Fitting a helical minibinder to a bacterial thiol-disulfide oxidoreductase

The site on this bacterial thiol-disulfide oxidoreductase posed a problem of mixed chemistry. A binder had to cover aromatic and aliphatic side chains while accommodating neighbouring arginines and a lysine, whose charges need water or polar partners.

The target sequence was: MTAQLHVVFDGNCGFCTRAVGWAQKLDRGHRVELHASQVPGVLDRFGVTPEQADAAVWAVREEWGVGGHAVGGAHAVAVVLDTALGIHVTERVYGLPLIGRALEAAYRWVAEHRRHFPGVTPWCEQHPGQCGPGH

The starting binder, with 67 residues and two helices, was: NVLATLHLYFHFRSMPLVSAYIQLRFRERREERGESPEEEEEEEERAIEAAEDAMIEAMREHVRRNL

Co-folded model of the target and the binder:
């Protein structure tokens, strides 16, 4: 099957690696493809800066092509949930003004405290030949 | 249905909190049991994974019923 959504995550972050694993478990239809930001060419392919990738997870729809269309943070989570579960409503609810702000605040809180949450072996440690030496 | 959608989103976002809670419970048990660090770490990870799998299935059932 062709992936419908591409997710860019921090492959050197154990928590981030665990979090994208949850999305993958939800994704029984194999609609979501995961990309560690440290893999050569990933950031350029999806138009995500290293600073953006360090700050949040990013999602890019296949139908929109590459570059300039990535959504990040709580928006990306909403798109991932919709895509993995085969529904269309989560991004619409995220788009509501007060709700979107609340979801982004919750995302930022988790991201700021991520070192306090259990993680797994970082993706790049699991796949050392695939990740580059950094910037 | 906005409420059903919000329940789904926050259920997913609560997964880190559940994982942290389980980690704390195993730290308390470690003091009680005196198990080796290796055995305790494997048991902790299995418990976290089981909770995550249960939450993932609950999310899918919620979608079937409400969305």
């Amino acid at each position: 099957m062709t992936a419908q959504l591409h997710v860019v995550f921090d492959g050197n972050c154990g928590f981030c690696t665990r979090a994208v694993g949850w999305a993958q478990k939800l994704d029984r239809g194999h609609r979501v493809e995961l990309h560690a930001s440290q893999v050569p060419g990933v950031l350029d392919r999806f138009g995500v800066t290293p600073e953006q990738a360090d700050a949040a997870v990013w999602a890019v729809r296949e139908e929109w092509g590459v570059g300039g269309h990535a959504v990040g943070g709580a928006h990306a989570v909403a798109v991932v949930l919709d895509t993995a579960l085969g529904i269309h409503v989560t991004e619409r609810v995220y788009g509501l003004p007060l709700i979107g702000r609340a979801l982004e605040a919750a995302y930022r809180w988790v991201a700021e405290h991520r070192r306090h949450f259990p993680g797994v072996t970082p993706w790049c440690e699991q796949h050392p030949g695939q990740c580059g030496p950094g910037h | 249905n906005v409420l059903a959608t919000l329940h789904l989103y926050f259920h997913f976002r609560s997964m880190p909190l559940v994982s942290a809670y389980i980690q704390l419970r195993f730290r308390e048990r470690r003091e009680e049991r005196g198990e080796s660090p290796e055995e305790e770490e494997e048991e902790e990870e299995r418990a976290i994974e089981a909770a995550e799998d249960a939450m993932i299935e609950a999310m899918r059932e919620h979608v079937r019923r409400n969305l």

All structures and outcomes here were computed by a predictive model, not measured, and real binding may differ. Each variant was made from the running best and compared with it. Residues belong to the binder unless assigned to the target.

The first variant combined F12Y and P16W in the first helix. F12 had touched target W22, L26, V77 and L81, and P16 had met target F15, W22 and F117. The pair ranked lower and was dropped. No reliable pose emerged, perhaps because a hydroxyl or extra bulk fitted poorly among these nonpolar groups.

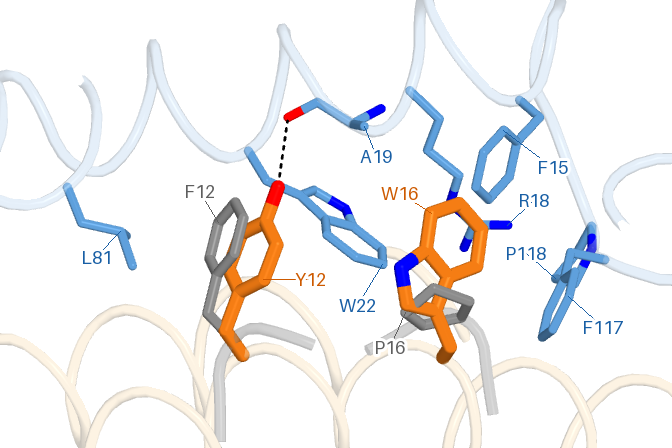
P16W and F12Y (old side chains gray, new orange) are shown with target F15, W22, L81 and F117 (blue). Here and below, any dashes link polar atoms that lie close in one sampled model; only those that persist from model to model count as bonds in the text.

Next came P16Q, I56L and L67R. P16 had faced the aromatic cluster, I56 target W22, K25 and L26, and L67 target V89. The set was predicted to be harmful. The binder could not be placed with confidence, leaving the cause unresolved.

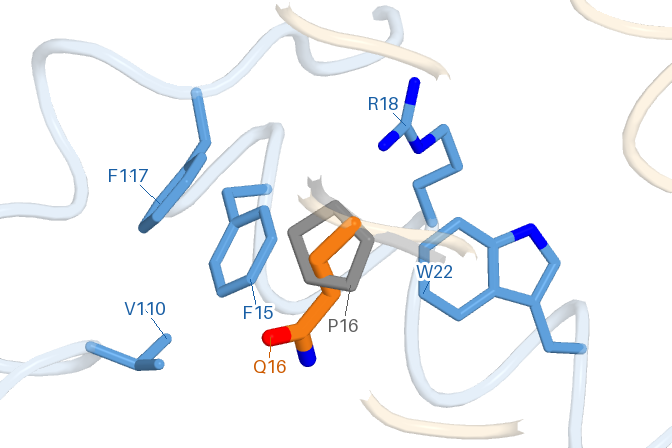
P16Q is shown with target F15, W22 and F117.

A20I enlarged an alanine that grazed target F117 and P118, while E57L removed a glutamate paired with target R28. This variant underperformed in silico. Its pose was uncertain, so crowding and a lost salt bridge were only possible explanations.

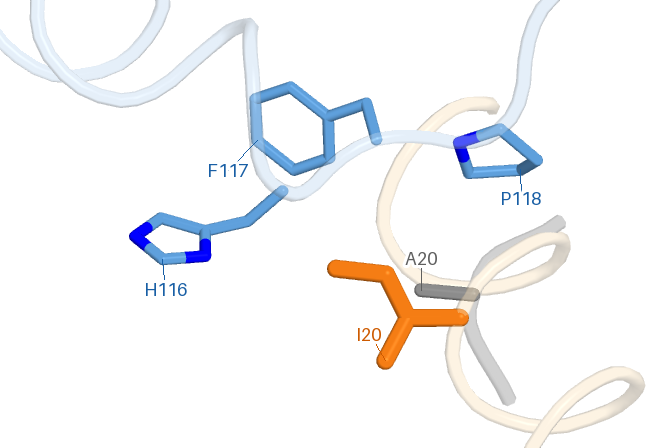
A20I appears beside target H116, F117 and P118.

L17M and E45P replaced a leucine resting on target F117 and a glutamate paired with target R18. A predicted loss followed, leaving the starting design in place. No dependable pose was found; proline, lacking a backbone amide hydrogen, may have disturbed the second helix.

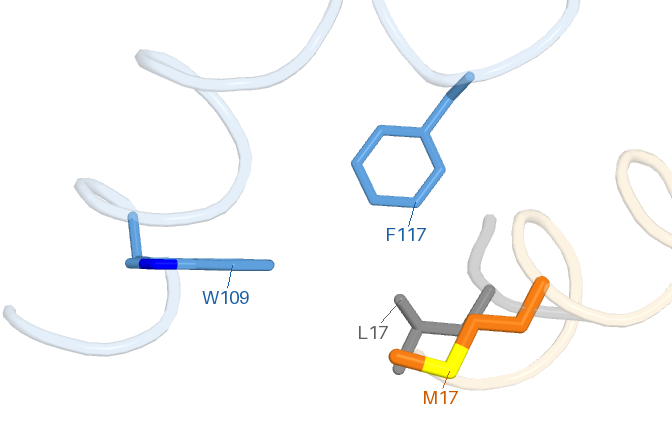
L17M is shown with target W109 and F117.

R13F and Q23R changed an arginine lying against target Y107 and V110 and a glutamine against target P118. The pair ranked higher and became the running best. F13 met target A106 and Y107, R23 stayed on target P118, and Y9 switched its hydrogen bond from the backbone of target A74 to that of target T90. Phenylalanine plausibly suited its nonpolar surroundings better than a charge, although neither change was tested alone.

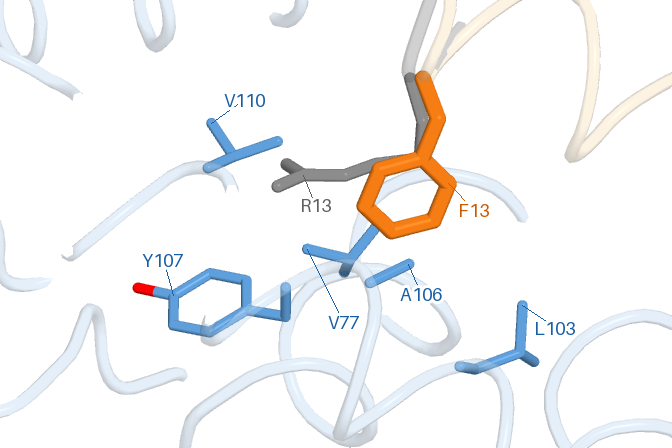
R13F appears among target V77, L103, A106, Y107 and V110.

T5A shortened a residue touching target T90 and V93, and R60I replaced one that by now only brushed target L26 and L85. Together they were predicted to be helpful and were kept. A5 retained its partners, while I60 settled against target L26 and R28. Better packing and the removal of a positive charge near target R28 may have contributed.

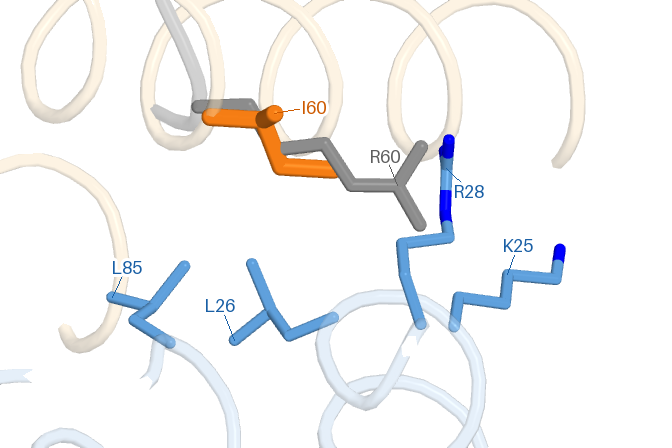
R60I is shown with target K25, L26, R28 and L85.

E35L, in the connecting loop, and H62F, in the second helix, altered residues without lasting target contacts. The variant outperformed the running best in silico and replaced it. Neither new side chain engaged the target, and small shifts elsewhere did not clearly explain the result.

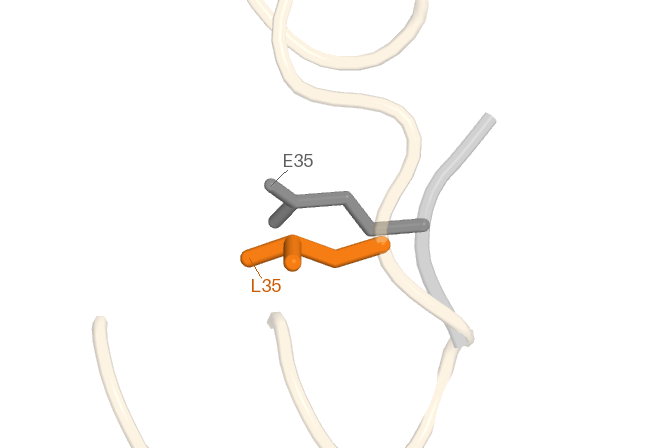
E35L is shown with no target residue close enough to draw.

N1F and E49D replaced residues that skimmed the target, the former at target V89 and V93 and the latter at target R18. They ranked lower and were discarded. F1 lay against target V89 and D49 formed a salt bridge with target R18, so the contacts did not account for the loss.

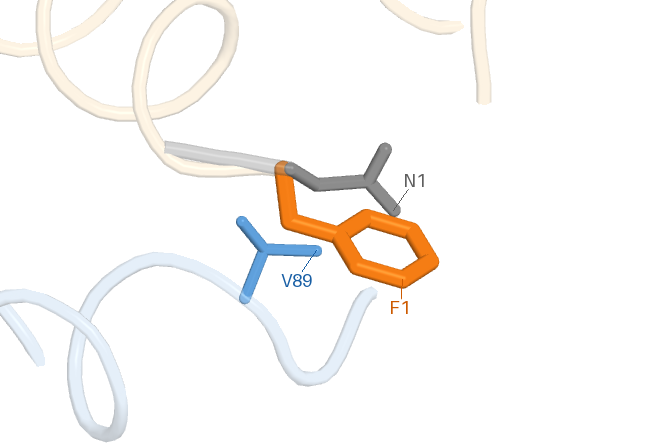
N1F appears beside target V89.

F12T and P16W revisited the phenylalanine on target W22, L26, V77 and L81 and the proline in the aromatic cluster. The combination was predicted to be damaging. W16 reached additional target residues, but T12 hardly met target W22 and L81, and F13 lost target V77, A106 and Y107. The added contacts apparently could not compensate for the lost aromatic packing.

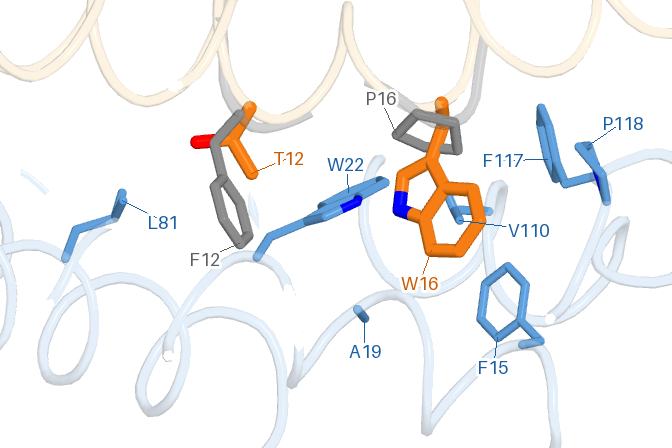
P16W and F12T are shown with target F15, W22, L81 and F117.

R23P removed an arginine that touched target P118 and hydrogen-bonded to the backbone of target H116; E57K reversed the charge paired with target R28. The result was a predicted loss. Neither replacement held a target contact, and helix distortion or charge repulsion may have added to the cost.

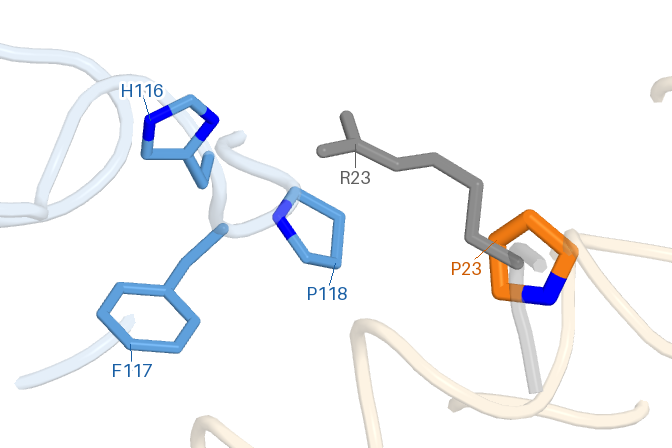
R23P appears with target H116, F117 and P118.

S19L and I48F enlarged residues on opposite helices, both touching target P118. This pair was predicted to be advantageous and was carried forward. Both new side chains kept that contact and also reached target R18. They probably filled the intervening space better, since arginine offers a hydrocarbon stem and a flat face for packing.

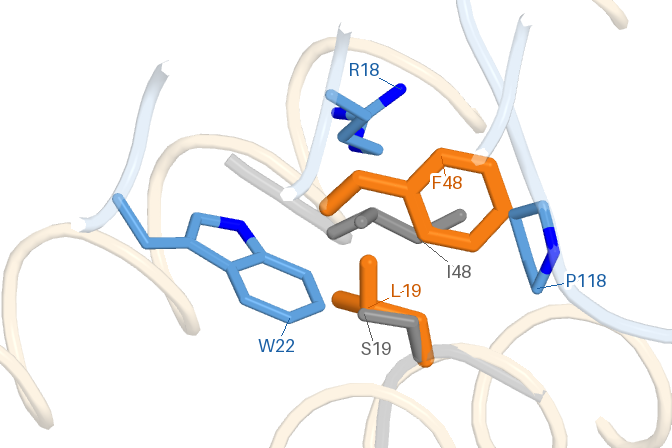
S19L and I48F are shown with target R18, W22 and P118.

M15F changed a methionine on target W22, while F48I reverted the ring spanning target R18 and P118. The variant underperformed in silico. Binder F15 still touched target W22, but both I48 and L19 were out of contact with target R18. This suggested a role for the ring at 48, without excluding a cost from M15F.

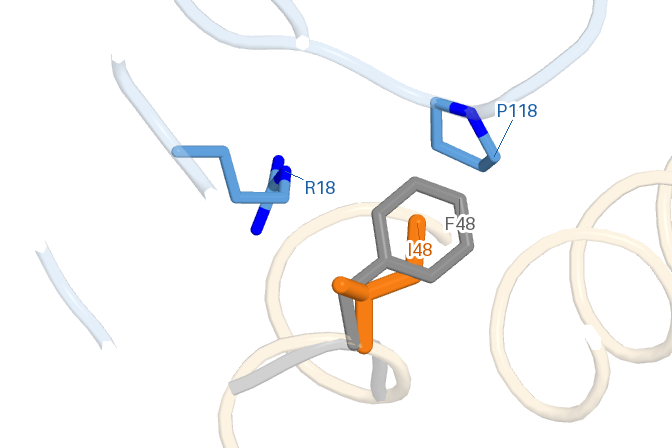
F48I appears beside target R18 and P118.

P16M and F48E replaced the proline against target F15, W22 and F117 and that same spanning ring. They ranked far lower. M16 added target V110, and E48 formed a salt bridge with target R18 but left target P118. F13 also lost target V77 and Y107, so the new ion pair seemed a poor exchange for disrupted packing.

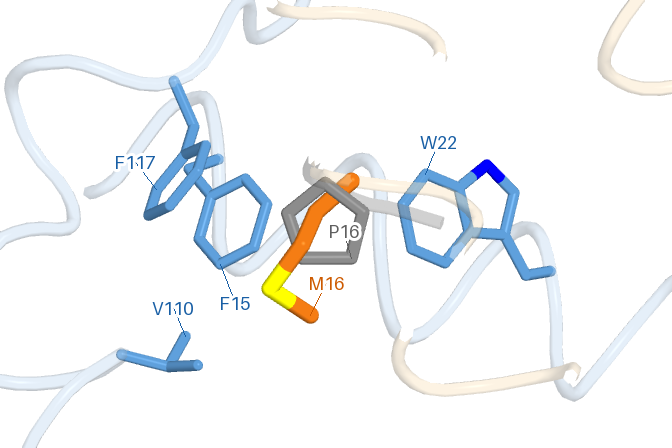
P16M is shown with target F15, W22, V110 and F117.

P16Q and F48I again altered the proline in the aromatic cluster and the ring on target R18 and P118. A large predicted loss resulted. Q16 kept the proline's partners, while I48 held only target P118. Because F48I had cost less alongside M15F, a polar amide among aromatic rings was a likely additional burden.

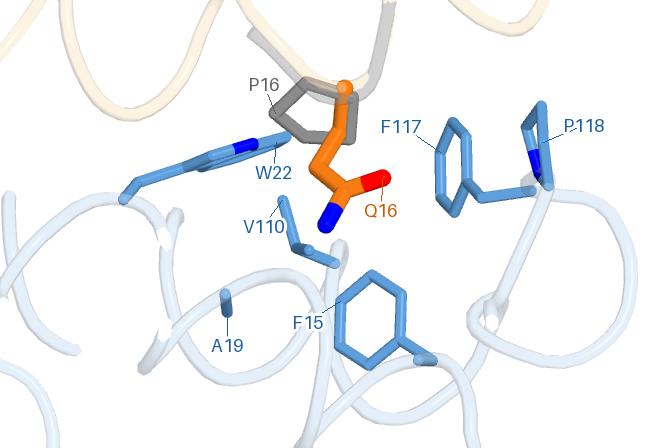
P16Q appears among target F15, W22, F117 and P118.

Y21R, R29H and E44M changed helical positions that had no persistent contact with the target. They brought a predicted gain and entered the running best. The new residues also stayed off the interface, so the contacts offered no explanation.

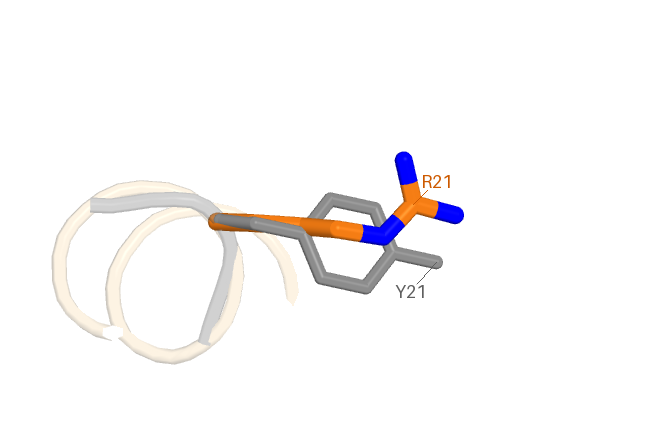
Y21R is shown without any nearby target residue.

P16F and V63Y put aromatic rings in place of the proline on target F15, W22 and F117 and a valine on target L85 and I87. The pair was predicted to be very harmful. F16 added target A19 and V110, and Y63 hydrogen-bonded to the backbone of target L85. However, L8, F13 and I60 each lost packing, suggesting that the bulk shifted the fit elsewhere.

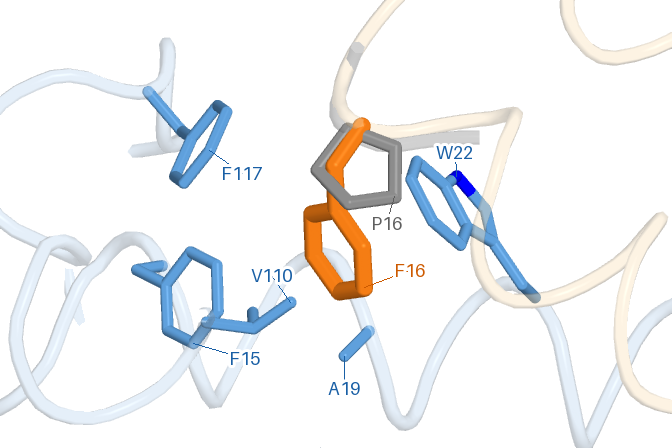
P16F is shown with target F15, A19, W22, V110 and F117.

L8V, F12R and E52D came together. L8 had touched target L85 and T90, F12 had occupied its hydrophobic patch, and E52 had paired with target R18 and hydrogen-bonded to target W22. The variant ranked far lower and lacked a reliable pose. Burying a charge at 12 was a plausible cause, though shortening the other side chains could also have mattered.

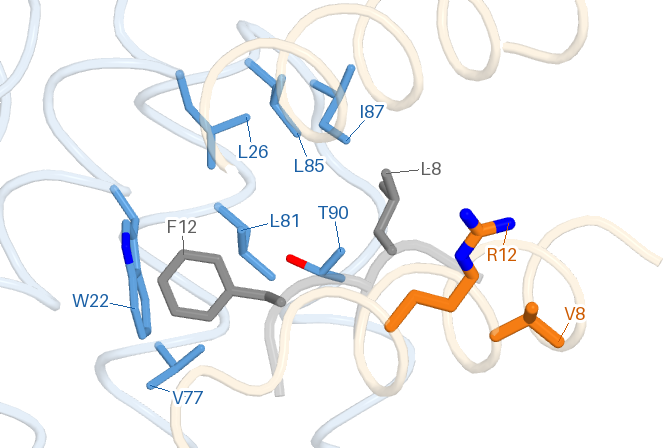
F12R and L8V, laid onto the earlier design's pose, appear with target W22, L26, L81, L85 and T90.

F10A removed a ring that no longer had a steady target partner, and I56V trimmed a residue on target W22, K25 and L26. The changes were predicted to be tolerated, ranking about level, but were not adopted. V56 lost target W22 while keeping the others, which suggested some latitude at these positions.

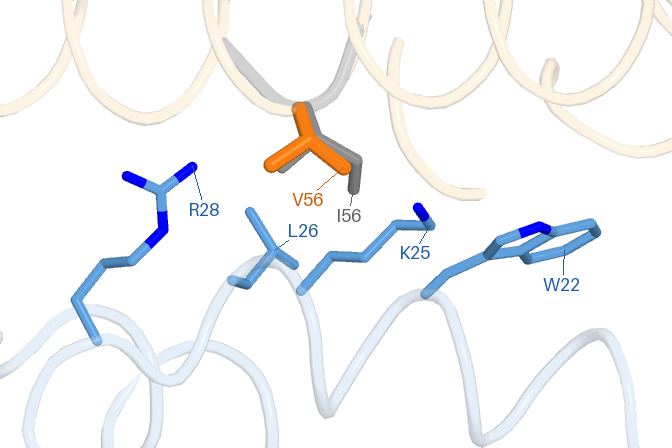
I56V is shown with target W22, K25, L26 and R28.

P16Q and F48I then recurred on the updated running best, where P16 still met the aromatic cluster and F48 target R18 and P118. The pair underperformed badly in silico. Q16 retained its neighbours, but I48 lost target R18, I60 left target L26, and the Y9 hydrogen bond returned to target A74. The disturbance apparently spread beyond the changed sites.

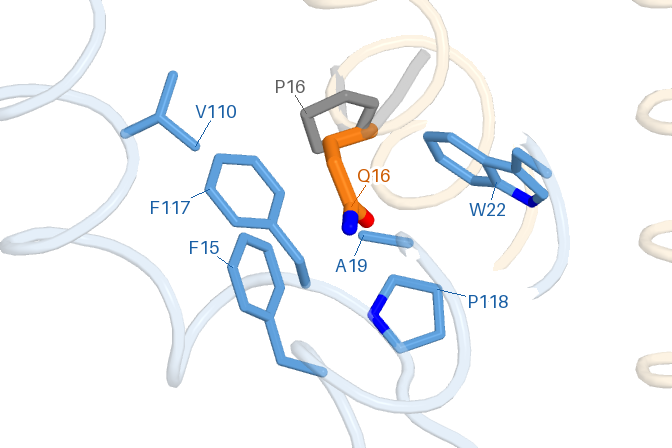
P16Q appears with target F15, A19, W22 and F117.

The best design overall was the one completed by Y21R, R29H and E44M, which also carried T5A, R13F, S19L, Q23R, E35L, I48F, R60I and H62F. It ranked far higher than the start, with a confidently predicted interface.

Its sequence was: NVLAALHLYFHFFSMPLVLARIRLRFREHREERGLSPEEEEEEMERAFEAAEDAMIEAMIEFVRRNL

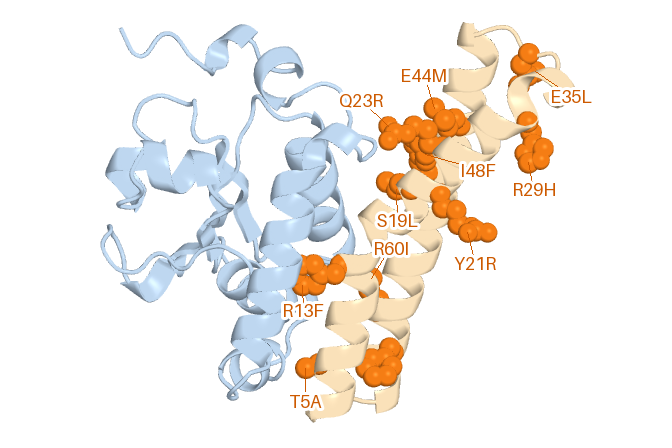
The final complex is shown with the target pale blue, the binder pale orange and the changed side chains as orange spheres.

The predictions favored an aromatic core of Y9, F12 and F13 over the target's hydrophobic face, with compact P16 against target F15, W22 and F117. They also favored large nonpolar residues at 19 and 48 across target R18 and P118, arginine at 23 beside target H116, and isoleucine at 60 near target L26 and R28. Acidic E45, E52, D53 and E57 complemented target R18, K25 and R28.

Since changes always came in groups, individual preferences remained inferences. The choices to avoid were those seen in lower-ranked variants: larger or polar replacements for P16, polar groups at 12, loss of the ring at 48 or the acid at 57, and new prolines within the helices.